Target, a DUF3757 domain-containing protein from Vibrio: MKTMLFLFLVLFLSPYALSQKNKDYKNGEELNKLCESGSEYHENRIFDGLSSSEYINWTQVELINASSRYDYSSTMINHAGDEYISCDLIVDYKYNDKRISINSTYLVSLENDQIKSTETSTKKAVRDFIVRVIVN

Starting binder, an 89-residue miniprotein: MSEVLREAEELFSFFLELRAEGGGASSRNPRRFRFDLHKLVALVRQQREEISDEEFRKILERLRKIAEYSDNSTIASYIRRAIAEFERS

Backbone model:
Amino acid sequence: MKTMLFLFLVLFLSPYALSQKNKDYKNGEELNKLCESGSEYHENRIFDGLSSSEYINWTQVELINASSRYDYSSTMINHAGDEYISCDLIVDYKYNDKRISINSTYLVSLENDQIKSTETSTKKAVRDFIVRVIVN
Amino acid sequence: MSEVLREAEELFSFFLELRAEGGGASSRNPRRFRFDLHKLVALVRQQREEISDEEFRKILERLRKIAEYSDNSTIASYIRRAIAEFERS
Repeated sequence: MKTMLFLFLVLFLSPYALSQKNKDYKNGEELNKLCESGSEYHENRIFDGLSSSEYINWTQVELINASSRYDYSSTMINHAGDEYISCDLIVDYKYNDKRISINSTYLVSLENDQIKSTETSTKKAVRDFIVRVIVN
Repeated sequence: MSEVLREAEELFSFFLELRAEGGGASSRNPRRFRFDLHKLVALVRQQREEISDEEFRKILERLRKIAEYSDNSTIASYIRRAIAEFERS
């Protein structure tokens, strides 16, 4: 099982790329727009994590800006037979008159444009925010 | 005035400003407005027990007006689902 995972990923990438489905994203600009269109869902999951923390007064968290872009260093990712892209999200918050910027990642399906927010990435973003509040 | 009602009033004022500035705030709703809306819904969900019935009614009325005046069907639908949730509890 362990050594076959790599071969599995390589095989899925090759034939999946050749068999193109209902949507055909041709360039980085289109992939960036796909990332941008889906980022709010991941942002909301991050905020939900902030709202349950005892270490911050989440009512003082304000959004300054958020942007998302396609991660050019990643290839298309096969996950359970679906092809995904990786999106890099940067969120700028204001907290008690201080600016706190958080980086986080999420995946978007190329087949149906569905957002996959991972719990690991969400929890890491929340932890990073809290650490910056505590240290500063 | 409770903190939650104050936040609802501030969100409504923000909505009206966006409508006046853009000619249709829901069609040009900035990401900040949607963030503040999500935040208000979370606040109501968490602090319902600390909000008087009168204040709760006022908060829902503000949300209904936003949904009614919004030309963005996604925002209106989100608000209506939130109101339905709140009224069942």

The site combines helical target residues, including E36, S39, E40, E43, N44, F47 and W58, with a stretch from V61 to A66 that is mostly strand, and Y93 on another strand. The binder meets it with its second helix. Nothing here comes from experiment: all structures and binding effects are computed predictions.

Each candidate is compared with the working design, the best one so far. Swaps always change the binder.

## Candidate 1

F35, on the binder's second helix, rests against target F47, V61, E62, L63 and Y93. What does F35H do?

Prediction: It scores below the working design. The complex cannot be placed with confidence. A smaller, more polar ring probably suits this largely hydrophobic patch poorly.

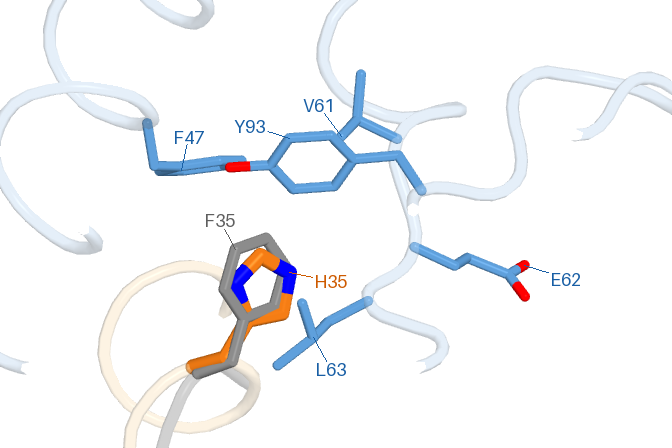
F35H beside target F47, V61, E62, L63 and Y93, with the old side chain gray, the new one orange and target residues blue. These views use one predicted model apiece and draw its polar contacts as dashes; the discussion ignores those that don't recur across predictions.

## Candidate 2

Binder R31, on the same helix, forms a salt bridge with target E43, hydrogen-bonds to S39 and lies against L63 and A66. How does R31M fare?

Prediction: The candidate scores lower, and its binding geometry is uncertain. Methionine is long but uncharged, so it likely cannot replace those polar interactions.

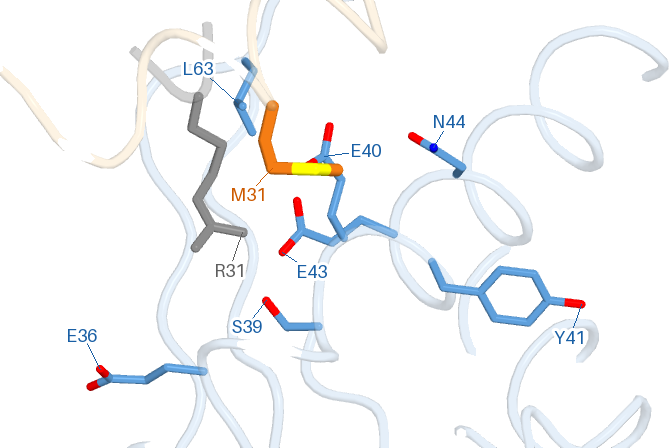
R31M laid onto the earlier design's pose, near target E36, S39, E43 and L63.

## Candidate 3

T74, on the binder's fourth helix, has no lasting contact with the target. What follows from T74K?

Prediction: It scores above the working design and replaces it. K74 also stays clear of the target, and binder K39 stops packing against target W58. The contacts do not explain the gain.

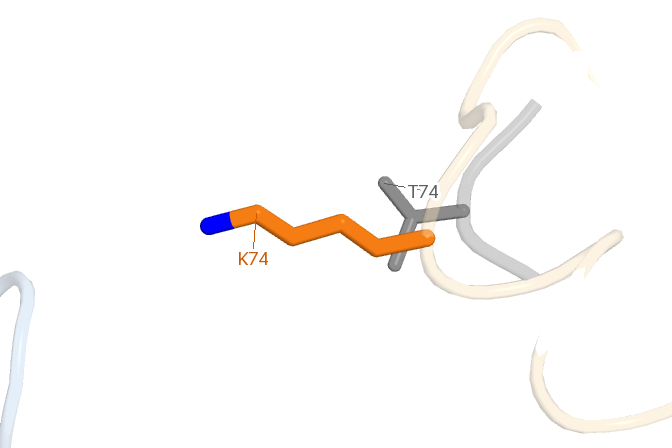
T74K, with no target residue near enough to draw.

## Candidate 4

Binder Q46, on the second helix, touches and hydrogen-bonds to target W58. What happens with Q46E?

Prediction: The score falls far below the working design's, and no reliable pose emerges. Glutamate has nearly the same shape, but adds a negative charge and cannot donate a hydrogen bond. Either could be costly on this acidic target surface.

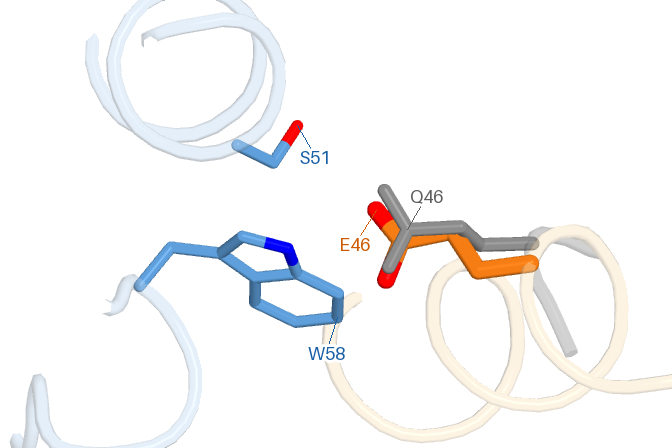
Q46E laid onto the earlier design's pose, beside target S51 and W58.

## Candidate 5

Binder F35 sits in the patch around target F47, V61 and L63. How does F35W compare?

Prediction: This swap scores below the working design. Tryptophan keeps most of the packing and hydrogen-bonds to the target's V61 backbone, but leaves E62. Nearby contacts shift, with some gained and the bond from binder H38 to target D48 lost. The larger ring may fit less comfortably.

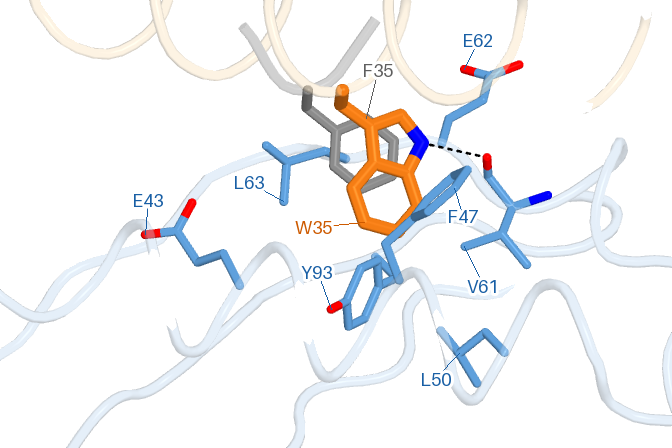
F35W among target F47, V61, E62, L63 and Y93.

## Candidate 6

Binder H38, one turn along, lies against target N44 and F47 and hydrogen-bonds to D48. What is the effect of H38L?

Prediction: Scoring higher, it becomes the working design. Leucine keeps the N44 and F47 packing without the D48 bond. Binder K39 regains target W58 and binder A42 meets F47, although Q46 loses its hydrogen bond to W58. Snugger packing around F47 may outweigh the lost bonds.

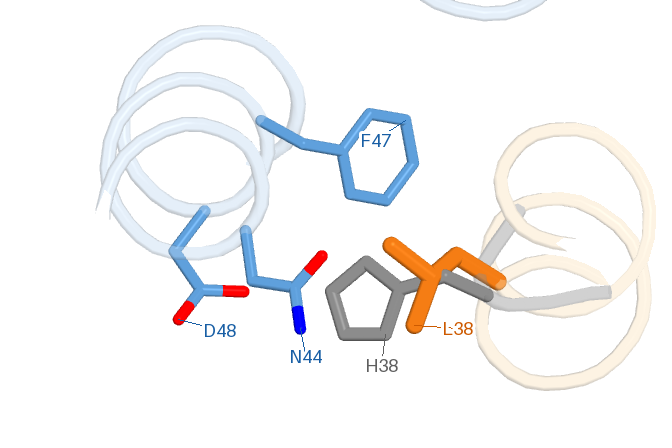
H38L beside target N44, F47 and D48.

## Candidate 7

Binder A42, another turn along, touches target F47 and W58. Where does A42Q land?

Prediction: Above the working design, so the swap is kept. Glutamine retains both neighbours and reaches target S51. Binder Q46 recovers its hydrogen bond to W58 and adds one to the S51 backbone. The longer side chain probably fills space that alanine leaves open.

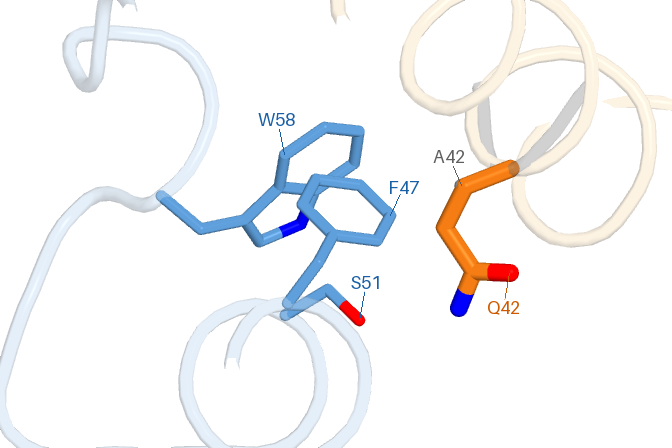
A42Q beside target F47, S51 and W58.

## Candidate 8

Binder F35 still contacts target F47, V61, E62, L63 and Y93. What does F35Y change?

Prediction: The working design scores above this candidate. Tyrosine keeps the same partners and hydrogen-bonds to the target's V61 backbone. Binder R34 gains a bond to target N44, but R31 loses packing on E43 and L38 on N44. As with histidine and tryptophan, a polar group on the ring may be unwelcome here.

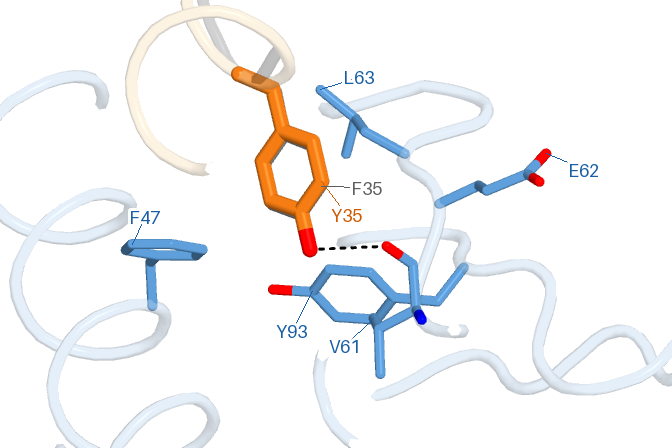
F35Y among target F47, V61, E62, L63 and Y93.

## Candidate 9

Binder R32, on the second helix, only grazes target L63. How does R32Y perform?

Prediction: It scores far lower. Tyrosine presses against target L63 and I64 and hydrogen-bonds to the I64 backbone. Binder R34 and K39 gain polar contacts too, but R31 loses its S39 bond and E43 packing, and binder D36 comes close to the like-charged target E62. The new contacts seem to come at the expense of the overall fit.

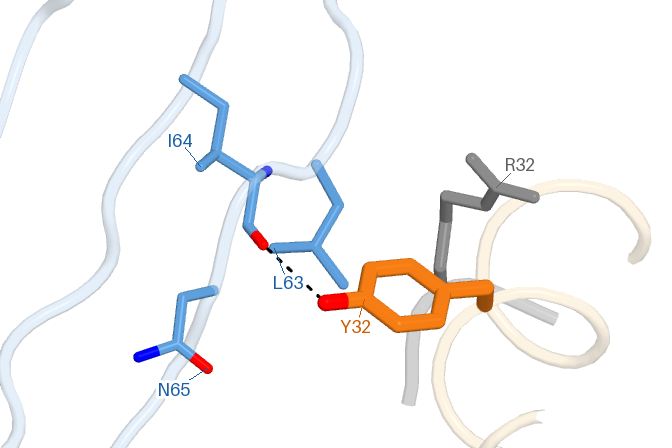
R32Y beside target L63, I64 and N65.

## Candidate 10

Binder R31 now forms salt bridges with target E36 and E43, hydrogen-bonds to S39 and the A66 backbone, and also touches L63. What comes of R31V?

Prediction: The candidate drops far below the working design. Valine merely brushes target L63. Like methionine it has no charge for the glutamates, and it is also short, which together probably explain the loss.

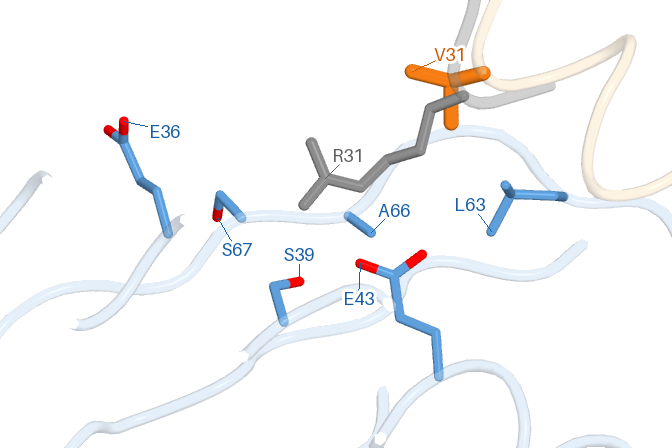
R31V near target E36, S39, E43, L63 and A66.

## Candidate 11

Binder R31 reaches target E36, S39, E43, L63 and A66, while L43, farther along the helix, rests on W58. What does R31K/L43M do?

Prediction: The pair scores above the working design and is carried forward. Lysine keeps the salt bridges, the S39 bond and the A66 packing, but gives up the A66 backbone bond and the packing on E43 and L63. Methionine covers target T59 as well as W58. Retained charge and wider packing could both matter, but neither swap is tested alone.

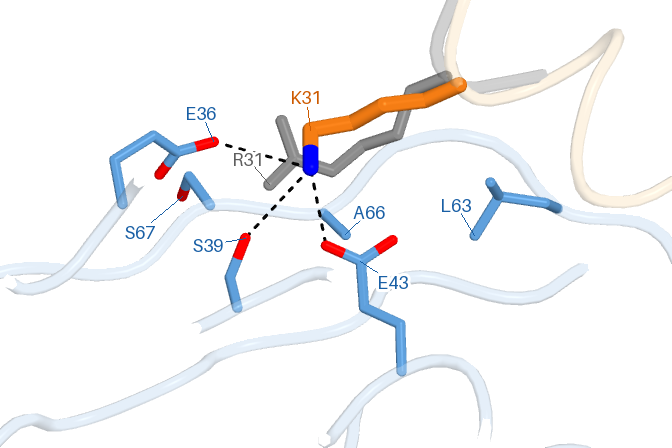
R31K near target E36, S39, E43, L63 and A66.

## Candidate 12

Binder R32 skims target L63, and binder L38 lies against F47. How does R32K/L38R compare?

Prediction: It scores about level with the working design, which stays. K32 still only skims L63. R38 keeps F47 and both touches and hydrogen-bonds to target N44, while binder R34 loses its salt bridge to E43. Gain and loss may cancel.

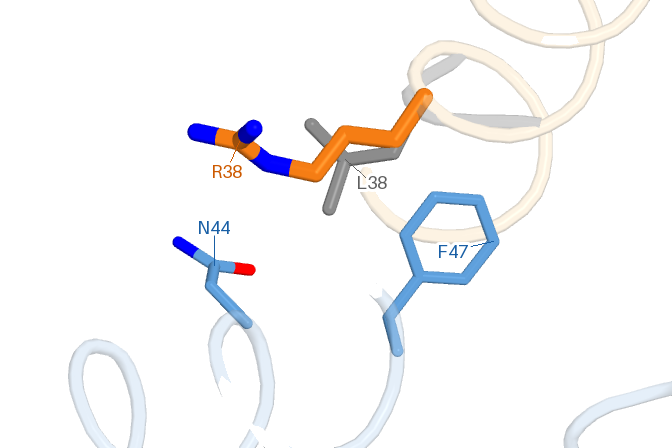
L38R beside target N44 and F47.

## Candidate 13

D53, on the binder's third helix, makes no regular contact with the target. What happens with D53E?

Prediction: The score is essentially unchanged, and the swap is not kept. Glutamate also stays off the interface and preserves the charge, so little effect is understandable.

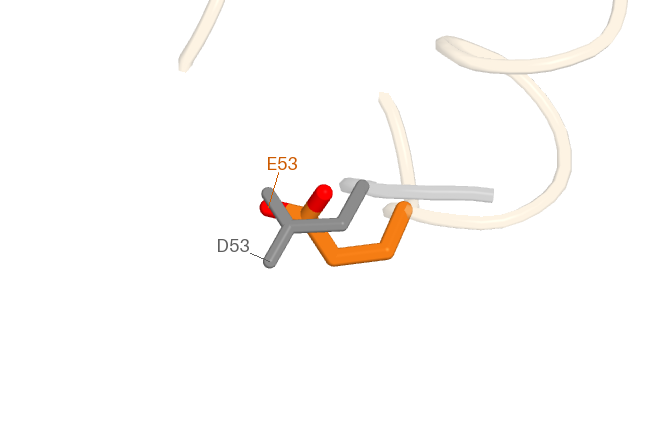
D53E, with no target residue within drawing range.

## Candidate 14

E9, on the binder's first helix, and N72, in a loop, both lack stable target contacts. What is the effect of E9D/N72S?

Prediction: Together they score below the working design. Neither new residue engages the target, so the contacts offer no explanation. Aspartate favors helices less than glutamate does, but the loss cannot be assigned to either swap.

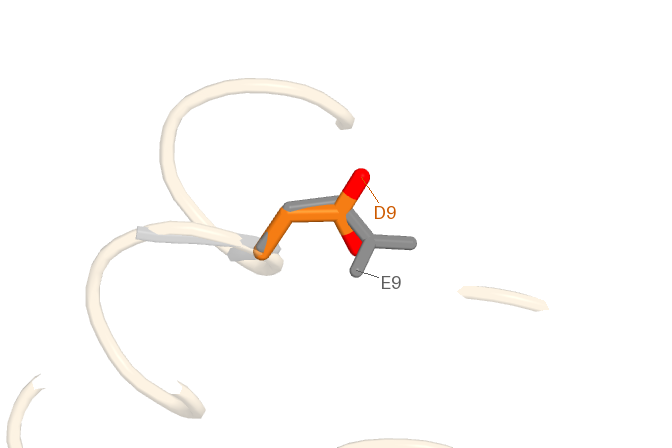
E9D, with the old binder laid onto the new pose and no target residue close enough to draw.

## Candidate 15

On the second helix, binder R28 lightly touches target I64 and N65, and L40 has no consistent target contact. How does R28V/L40V fare?

Prediction: It roughly ties with the working design and is set aside. Neither valine holds a target contact, and binder K39 loses its packing on F47. Both positions appear peripheral to the interface.

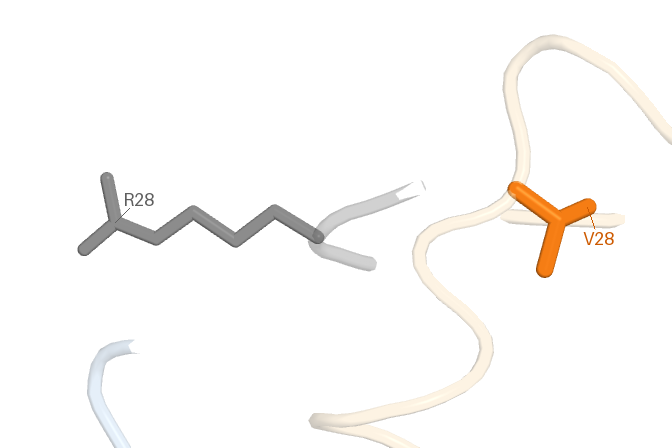
R28V, with the old binder laid onto the new pose and no target residue near enough to show.

## Candidate 16

Binder R32 has just a glancing contact with target L63. What does R32K do alone?

Prediction: The two designs score about the same, so arginine stays. Lysine keeps the charge and the faint contact. This suggests that L38R is also close to neutral in candidate 12.

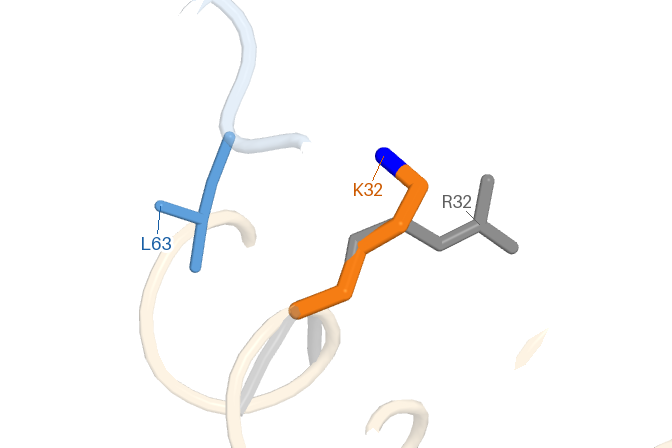
R32K beside target L63.

## Candidate 17

Binder K31 contacts target E36, S39, E43 and A66, and binder F35 occupies the patch from F47 to Y93. Where does K31R/F35Y land?

Prediction: Below the working design, which is retained. Arginine keeps the salt bridges and regains E43 and L63 packing and the A66 backbone bond, but lacks the S39 bond. Tyrosine bonds to the target's V61 backbone and loses Y93. F35Y is a plausible cause, given candidate 8, though arginine may contribute.

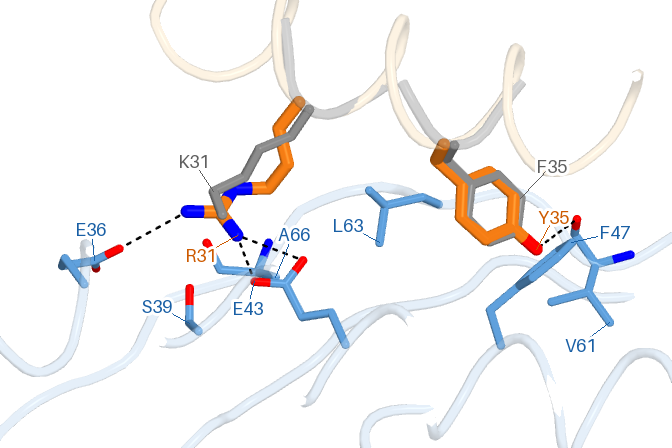
K31R/F35Y among target E36, S39, E43, F47, V61, L63 and A66.

## What this target wants

The best design is candidate 11, carrying R31K/H38L/A42Q/L43M/T74K. It scores far above the start, and its interface is predicted with confidence.

Final binder: MSEVLREAEELFSFFLELRAEGGGASSRNPKRFRFDLLKLVQMVRQQREEISDEEFRKILERLRKIAEYSDNSKIASYIRRAIAEFERS

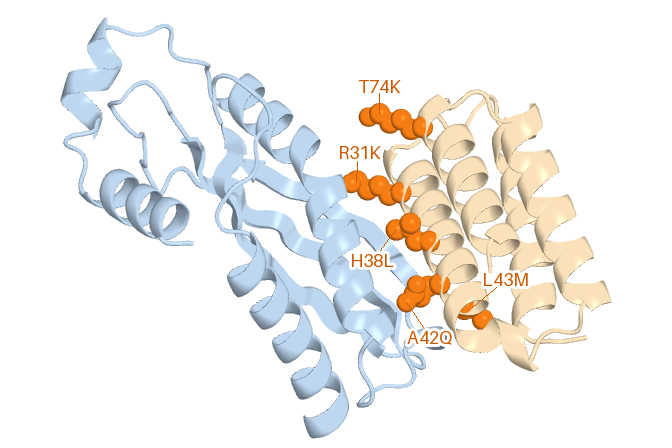
The final complex, with the target pale blue, the binder pale orange and side chains that differ from the start as orange spheres.

The predictions favor a binder helix that brings positive charge to the target's glutamates and close packing to F47 and W58. Binder position 31 calls for a long, positive side chain facing target E36, S39 and E43. Binder R34, never swapped, pairs with E40 and E43. At position 35, phenylalanine outperforms every other ring tried.

Against target F47, binder position 38 does better with leucine than histidine, and appears to tolerate arginine. Glutamine is favored at 42 and 46, beside target S51 and W58. Binder M43 covers W58 and T59, though its separate contribution is unknown. Binder K39, also never swapped, hydrogen-bonds to the T59 and V61 backbone, and E3 on the first helix bonds to T59.

The predictions argue against uncharged side chains at 31, tyrosine at 32, rings with polar groups at 35 and glutamate at 46. An extra hydrogen bond does not guarantee stronger predicted binding, and positions away from the interface can shift the outcome in either direction.